# Tuning a minibinder against an AraC/XylS-type protein

A loop phenylalanine, next to an isoleucine and close to a lysine and an arginine, marks this site on an HTH araC/xylS-type domain-containing protein from Bacteroidota. The binder is a helical design of 90 residues. Nothing here is measured: every structure and every effect is predicted.

Target: MNLKKQILTELEIENSFTIKRVENLTSETLHPKRLIFNRIILIEDGSGNMIVDGTFYRLNQKNVFLIAKGQILQFEKSSTYSGYNLVFGDCFWEKTPKSASNCKAVLFNNISANQLLELNESELNEFSSLLNILLKEYLSDDYINKMDALAAYLKIIMIKLANVKMTDEAAFNSQDYMAYRSFMDLISAEFHVCHSVNKYAEKLNLTARRLSELCKRCSGLNAKEIINGQLLSEAKRSLQFGSSPVKEIAYNLNFNTPEEFSHFFKKYVKISPLEYRNQYLNLGK

Starting binder: GLEEAIDDSIEVLENLLKEVEELEETEETEKIKETIREFIEVLKELKKNPDDEEIQDKVLRLMVKLILQLAGIGMADEKTYDAMKRVRAS

The predicted pose of the binder on its target:
């Protein structure tokens, strides 16, 4: 089959988003299944167990489960729950508003530490309300930019979930977090002219090693991965929403040549910048 | 090759149909069963007419439709997706 069609179908799947309210759902699956999408499950009421990568988790009220793409999920026989079930692909997540913090990476890159988040009553009520609003928007009639609105709601939910995690970490060093925030602010301001970990570390009066260590603790990513992620995110936005030639995008992001940019982009996205842009032109029609 | 990938995908889809039949009957699960049955038939047509672009396009559309339907009930998994990807790549 045509390679372009194969890539387009894969990207369509990776842009998946669904949200569903469930009432006393018994056994989504009794067989172990390796997931191809990320999931967020809010338990408002439940009994029995969920099994994720062989670990048993009780389906208790006020629990949020984060299940990453690639994990193996199974429900124990006769398990039941009521609440909300979100499923989303990585390309859908990339539609969310850009921010200095990568809250998905904070939660999902170290998934075993974040598999279960326990909410207090106030948090449960807040998340239930947000999820109900998102569900109503999801079920509404189609309109221009509806997918962007859904992604914005998901971003808010992810930010708030990351805050629940941070509040629960008693050992989190505020100095390390402030340094991490300063690094993220510098990247946001300067990524278009600076790709160098050493230069960012220098501006923060840190060694590159210390900067990478605090990035790993705060985000699960080293400093280079964060910088490259920002470059890639902006490249995708410029290709998707702008009209600048690929060569101009390369120079605006401070690559030495358009060929260097294309190799960088293709390494992470698996298709050329021009192919990526053409995909969005075809879908927009 | 392609014939083997098609046969493997039909087997995966037949097993998936049995799994969905084990679930409580809902409007969603009935639509999924219909999609699985249609997909099996279109794969048989592709086996007979492997170069037919219209049949190839229908396979791609049904692959996307089924994966998204399965996502809605929490059953979109790597085994099913990988089998379909082998047909697509062939």

Each variant is built on, and compared with, the best design so far, called the reference.

## E22I+L60W+I67V+E78Q

Binder Glu22 grazes target His31, Leu60 lies against the target's Met1, Lys5 and Thr9, Ile67 meets its Ile13, Ile36 and Phe37, and Glu78 pairs with its Arg34. Introduced together, these mutations give a predicted affinity that is severely compromised.

Trp60 keeps only target Thr9, Val67 keeps only target Phe37, and Gln78 forfeits the salt bridge. Thinner packing along binder helix 3 may be responsible, though no mutation is isolated.

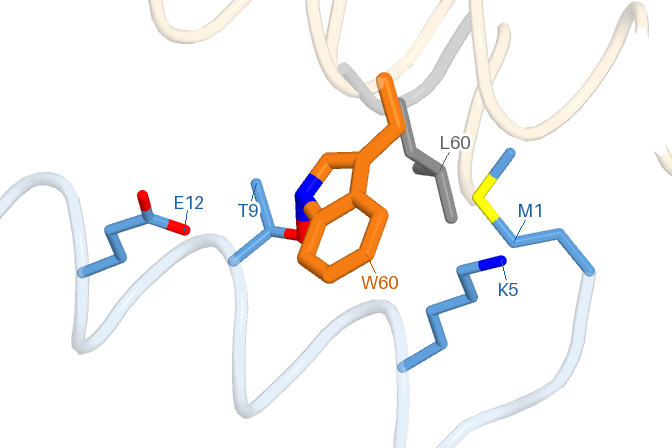
L60W beside target Met1, Lys5, Thr9 and Glu12, with the old side chain gray, the new one orange and target residues blue. Each close-up shows one of several predicted models, with close polar atoms joined by dashes; only those that persist from model to model count as bonds in the text.

## R88W

Arg88, in binder helix 4, touches target Met1 and Gln6 and forms a salt bridge with target Glu10. By the model's reckoning, R88W binds about as well as the reference, which stays.

The indole covers target Met1, Lys5 and Gln6 and hydrogen-bonds to the Asn2 backbone, perhaps offsetting the lost charge pair.

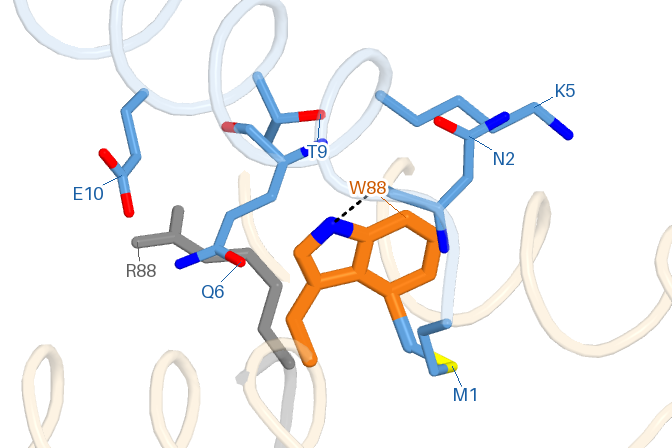
R88W with target Met1, Asn2, Lys5, Gln6 and Glu10.

## E22K+E28F

Binder Glu22 sits at the edge of target His31, while Glu28, in helix 2, pairs with target Lys20. Carrying these mutations, the binder is predicted to be greatly impaired relative to the reference.

No reliable placement emerges. Removing two acids near a target lysine and histidine plausibly spoils the charge match.

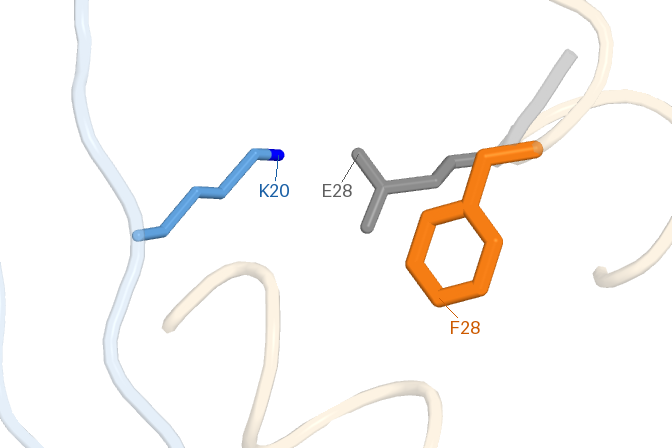
E28F near target Lys20, overlaid on the reference pose.

## E19N+L68M+Y81F+R88K

Binder Glu19 and Arg88 form salt bridges with target Lys33 and Glu10, respectively. Leu68 touches target Ser16, and Tyr81 rests on target Ile13 and Ile36. This combination, as modeled, appears to impair binding severely.

The binder's position becomes uncertain, so contacts cannot assign blame, although neutral Asn19 cannot keep a salt bridge.

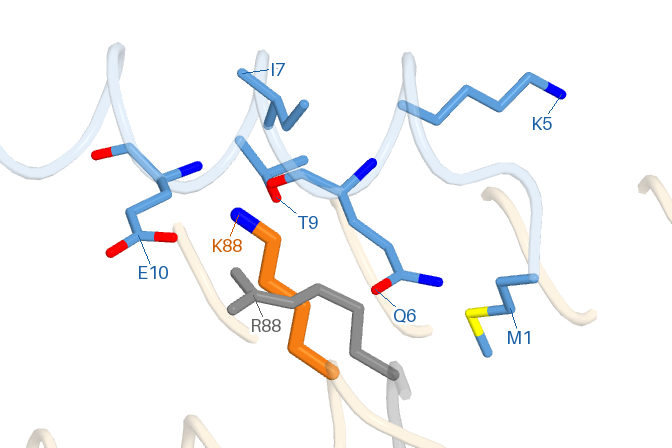
R88K near target Met1, Gln6 and Glu10, overlaid on the reference pose.

## G74A+M75Q

In the binder loop after helix 3, Gly74 brushes target Glu28 and Arg39, and Met75 brushes target Lys33. The pair is likely a major setback.

The complex is not confidently predicted. The loop may need glycine's backbone freedom, but methionine's loss could matter too.

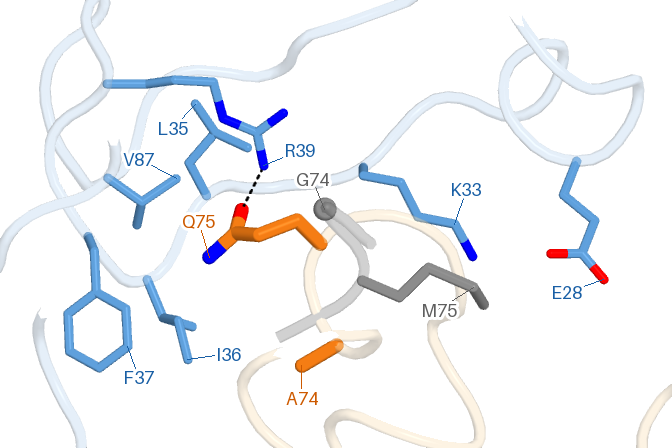
G74A+M75Q with target Glu28, Lys33, Phe37 and Arg39.

## A71M

Ala71, in binder helix 3, contacts only target Phe37. Introducing methionine improves the predicted affinity, and this variant becomes the reference.

Met71 retains that contact and reaches target Ser16, Phe17, Thr18, Val87 and Phe88, while the binder's Gly72 backbone bonds to target Lys20. The long, flexible side chain probably fills largely hydrophobic space that alanine leaves empty.

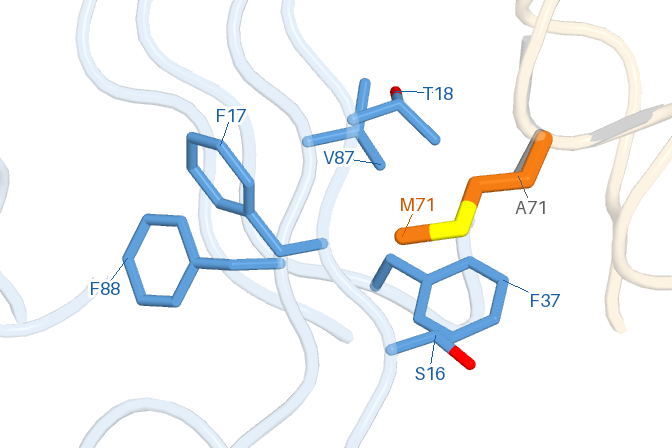
A71M among target Ser16, Phe17, Thr18, Phe37, Val87 and Phe88.

## E14K+E24P+E78V+R88M

Binder Glu14 has no lasting contact and Glu24 skims target Thr26. Glu78 pairs with target Arg34, and Arg88 makes polar bonds to target Gln6, Thr9 and Glu10. The model rates this variant a stronger binder, so all four mutations carry forward.

Val78 keeps a backbone hydrogen bond to target Arg34 and adds packing against target Ile36, whose backbone now bonds to binder Ala76. Met88 lies along target Gln6, Thr9 and Glu10. A closer fit may outweigh two lost salt bridges, but the credit cannot be divided.

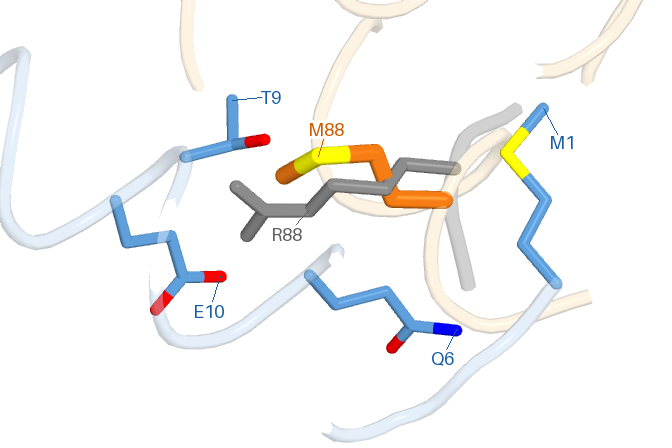
R88M with target Met1, Gln6, Thr9 and Glu10.

## L16Q

Leu16, in binder helix 1, only just reaches target Lys33. Carrying L16Q, the binder is essentially unchanged in predicted binding, and leucine stays.

Gln16 hydrogen-bonds to that lysine, a bond that may merely replace ones with water.

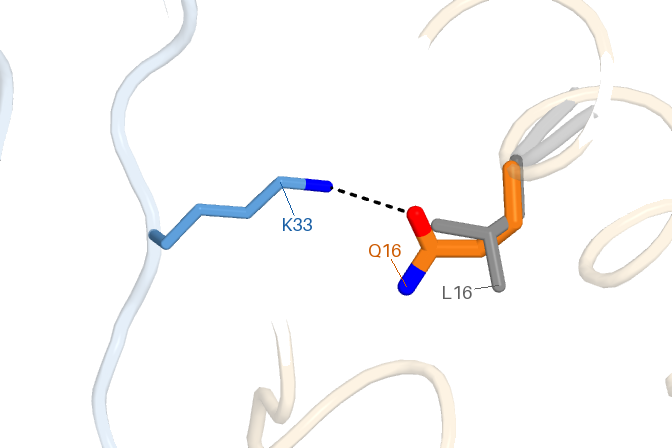
L16Q beside target Lys33.

## E19D+L23W

Binder Glu19 leans on target His31 and pairs with target Lys33, while loop residue Leu23 grazes target Glu28. In the model, these mutations appear to impair binding.

Trp23 contacts target Ser27 and Glu28. Asp19 keeps the salt bridge but loses the histidine, and binder Met75 leaves target Thr29. Either the shorter acid or the bulky ring could be the cause.

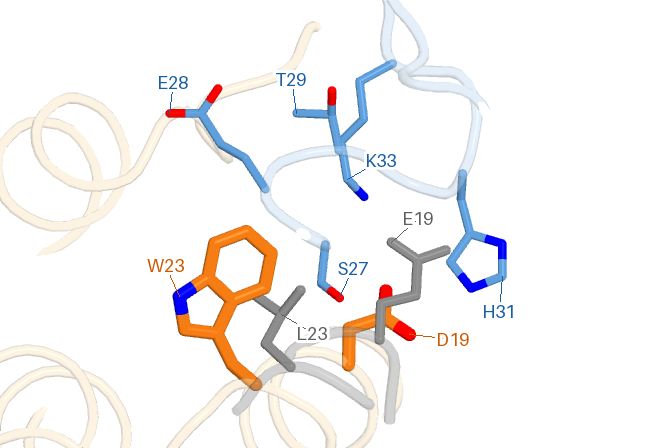
E19D+L23W with target Ser27, Glu28, Thr29, His31 and Lys33.

## Q56Y+I67M

In binder helix 3, Gln56 touches target Met1, and Ile67 meets target Ile13, Ile36 and Phe37. This pair is likely a wash and is not kept.

Tyr56 hardly reaches the target and Met67 loses target Phe37, but binder Met63 picks up target Ile13, possibly compensating.

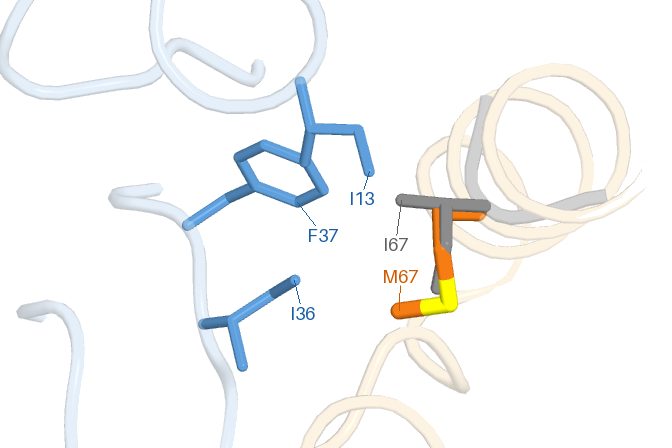
I67M with target Ile13, Ile36 and Phe37.

## V78T

Val78, in binder helix 4, sits against target Arg34 and Ile36. Threonine here gives a predicted affinity that is conserved, and valine stays.

Thr78 makes the same contacts, probably because it shares valine's branched shape, although binder Ala76 loses its backbone bond to target Ile36.

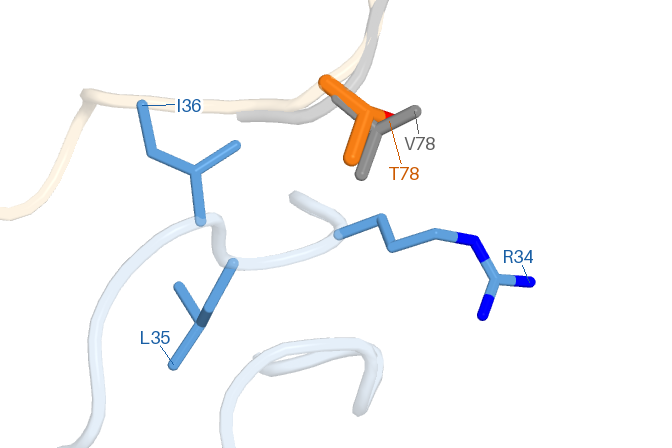
V78T beside target Arg34, Leu35 and Ile36.

## S9L+E54K

Neither Ser9 in binder helix 1 nor Glu54 in helix 3 has a steady target contact. By the model's reckoning, the variant is a stronger binder, and it becomes the reference.

The new side chains also stay off the target, so direct contacts do not explain the gain. It may be indirect: binder Leu23 and Leu60 now meet target Leu30 and Thr9, respectively, and Ile73 gains a backbone bond to target Thr29.

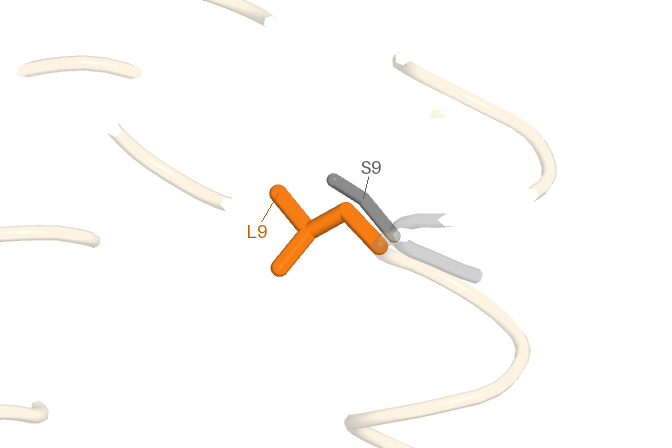
S9L, with no target residue close enough to draw.

## E22M+D57E+Y81W+A89Q

Binder Glu22 now hydrogen-bonds to target His31, Asp57 pairs with target Lys5, and Ala89 skims target Gln6. Tyr81 covers target Ile13 and Ile36 and bonds to target Glu14. With these mutations, the binder is predicted to be impaired relative to the reference.

Glu57 keeps the salt bridge and Gln89 stays marginal. Met22 lets go of the histidine, and Trp81 still packs but lacks tyrosine's hydrogen bond. These polar losses plausibly contribute.

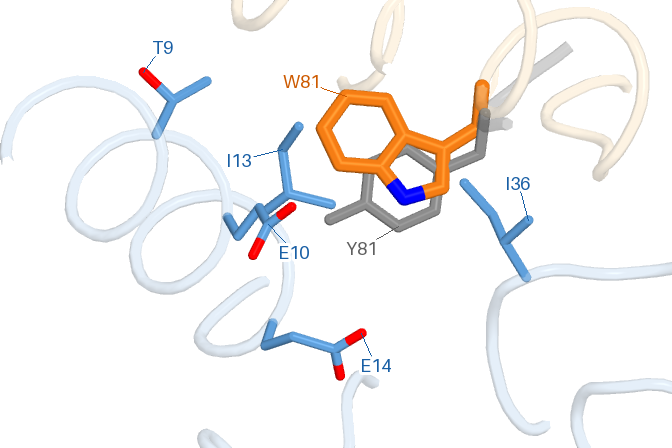
Y81W with target Glu10, Ile13, Glu14 and Ile36.

## V78N+K85R

In binder helix 4, Val78 contacts target Arg34 and Ile36, and Lys85 rests on target Glu10. Modeled together, the mutations appear to weaken binding sharply.

There is no dependable pose to inspect. Since threonine is tolerated at 78, losing the beta-branched shape seems a likelier problem than polarity alone, though K85R may contribute.

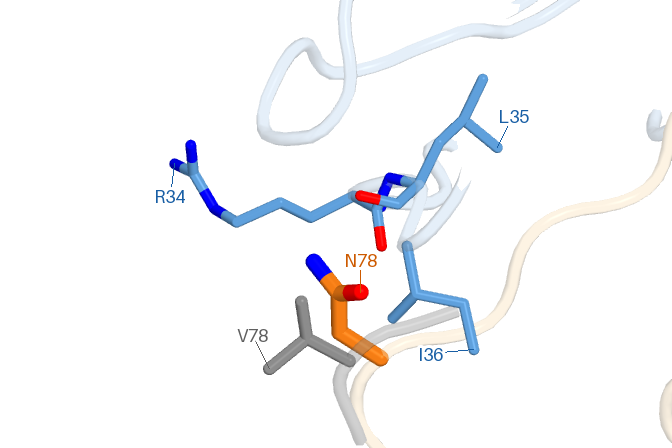
V78N near target Arg34, Leu35 and Ile36, overlaid on the reference pose.

## D77E+V78R

Binder loop residue Asp77 pairs with target Lys33, while Val78 lies against target Arg34 and Ile36. This variant is likely a large setback.

Glu77 preserves the salt bridge. Arg78 keeps the backbone bond but loses target Ile36 and brings positive charge close to target Arg34, suggesting repulsion.

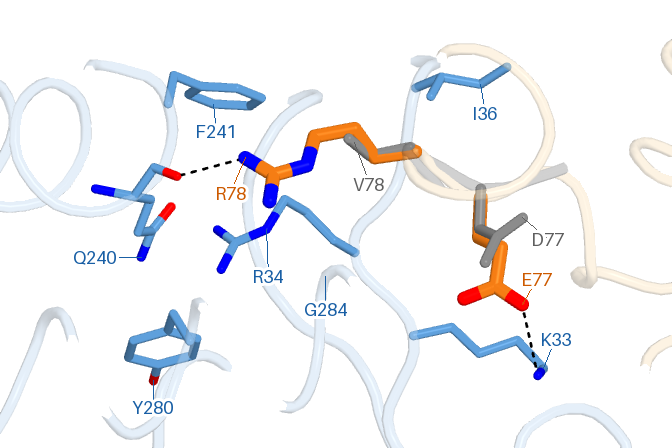
D77E+V78R near target Lys33, Arg34 and Ile36, with the reference overlaid on the variant's pose.

## The final design and what this target wants

The best design carries S9L+E14K+E24P+E54K+A71M+E78V+R88M. It is predicted to bind far better than the start, with a confidently modeled interface.

Final binder: GLEEAIDDLIEVLKNLLKEVEELPETEETEKIKETIREFIEVLKELKKNPDDEKIQDKVLRLMVKLILQLMGIGMADVKTYDAMKRVMAS

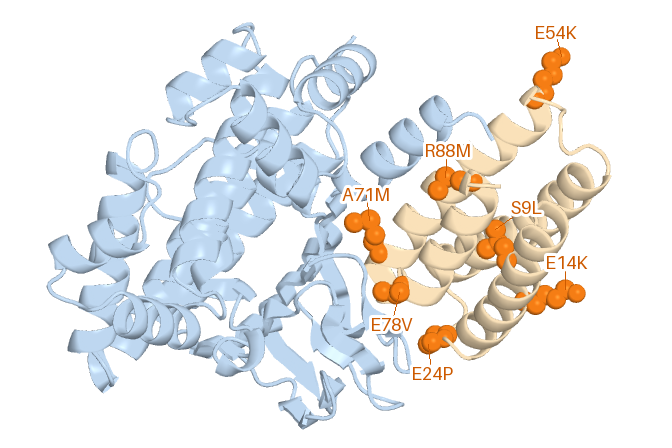
The final complex, with the target pale blue, the binder pale orange and mutated side chains as orange spheres.

The predictions favor a long hydrophobic side chain at binder position 71, reaching target Phe37 and the nearby strands; methionine there is the only gain traced to a single mutation. Binder Leu60, Val64, Ile67 and Tyr81 cover the target's first helix, with the tyrosine adding a hydrogen bond. Position 88 accommodates arginine, tryptophan or methionine.

Binder residues 73, 76 and 78 bond backbone to backbone with target Thr29, Ile36 and Arg34, and compact valine or threonine suits 78. Around them, binder acids at 19, 22, 28, 57 and 77 face the target's lysines and His31.

On the less certain evidence of combined mutations, the predictions disfavor removing the acids at 19, 22 and 28, altering Gly74 and Met75, placing tryptophan at 23, 60 or 81, and putting asparagine or arginine at 78, beside target Arg34.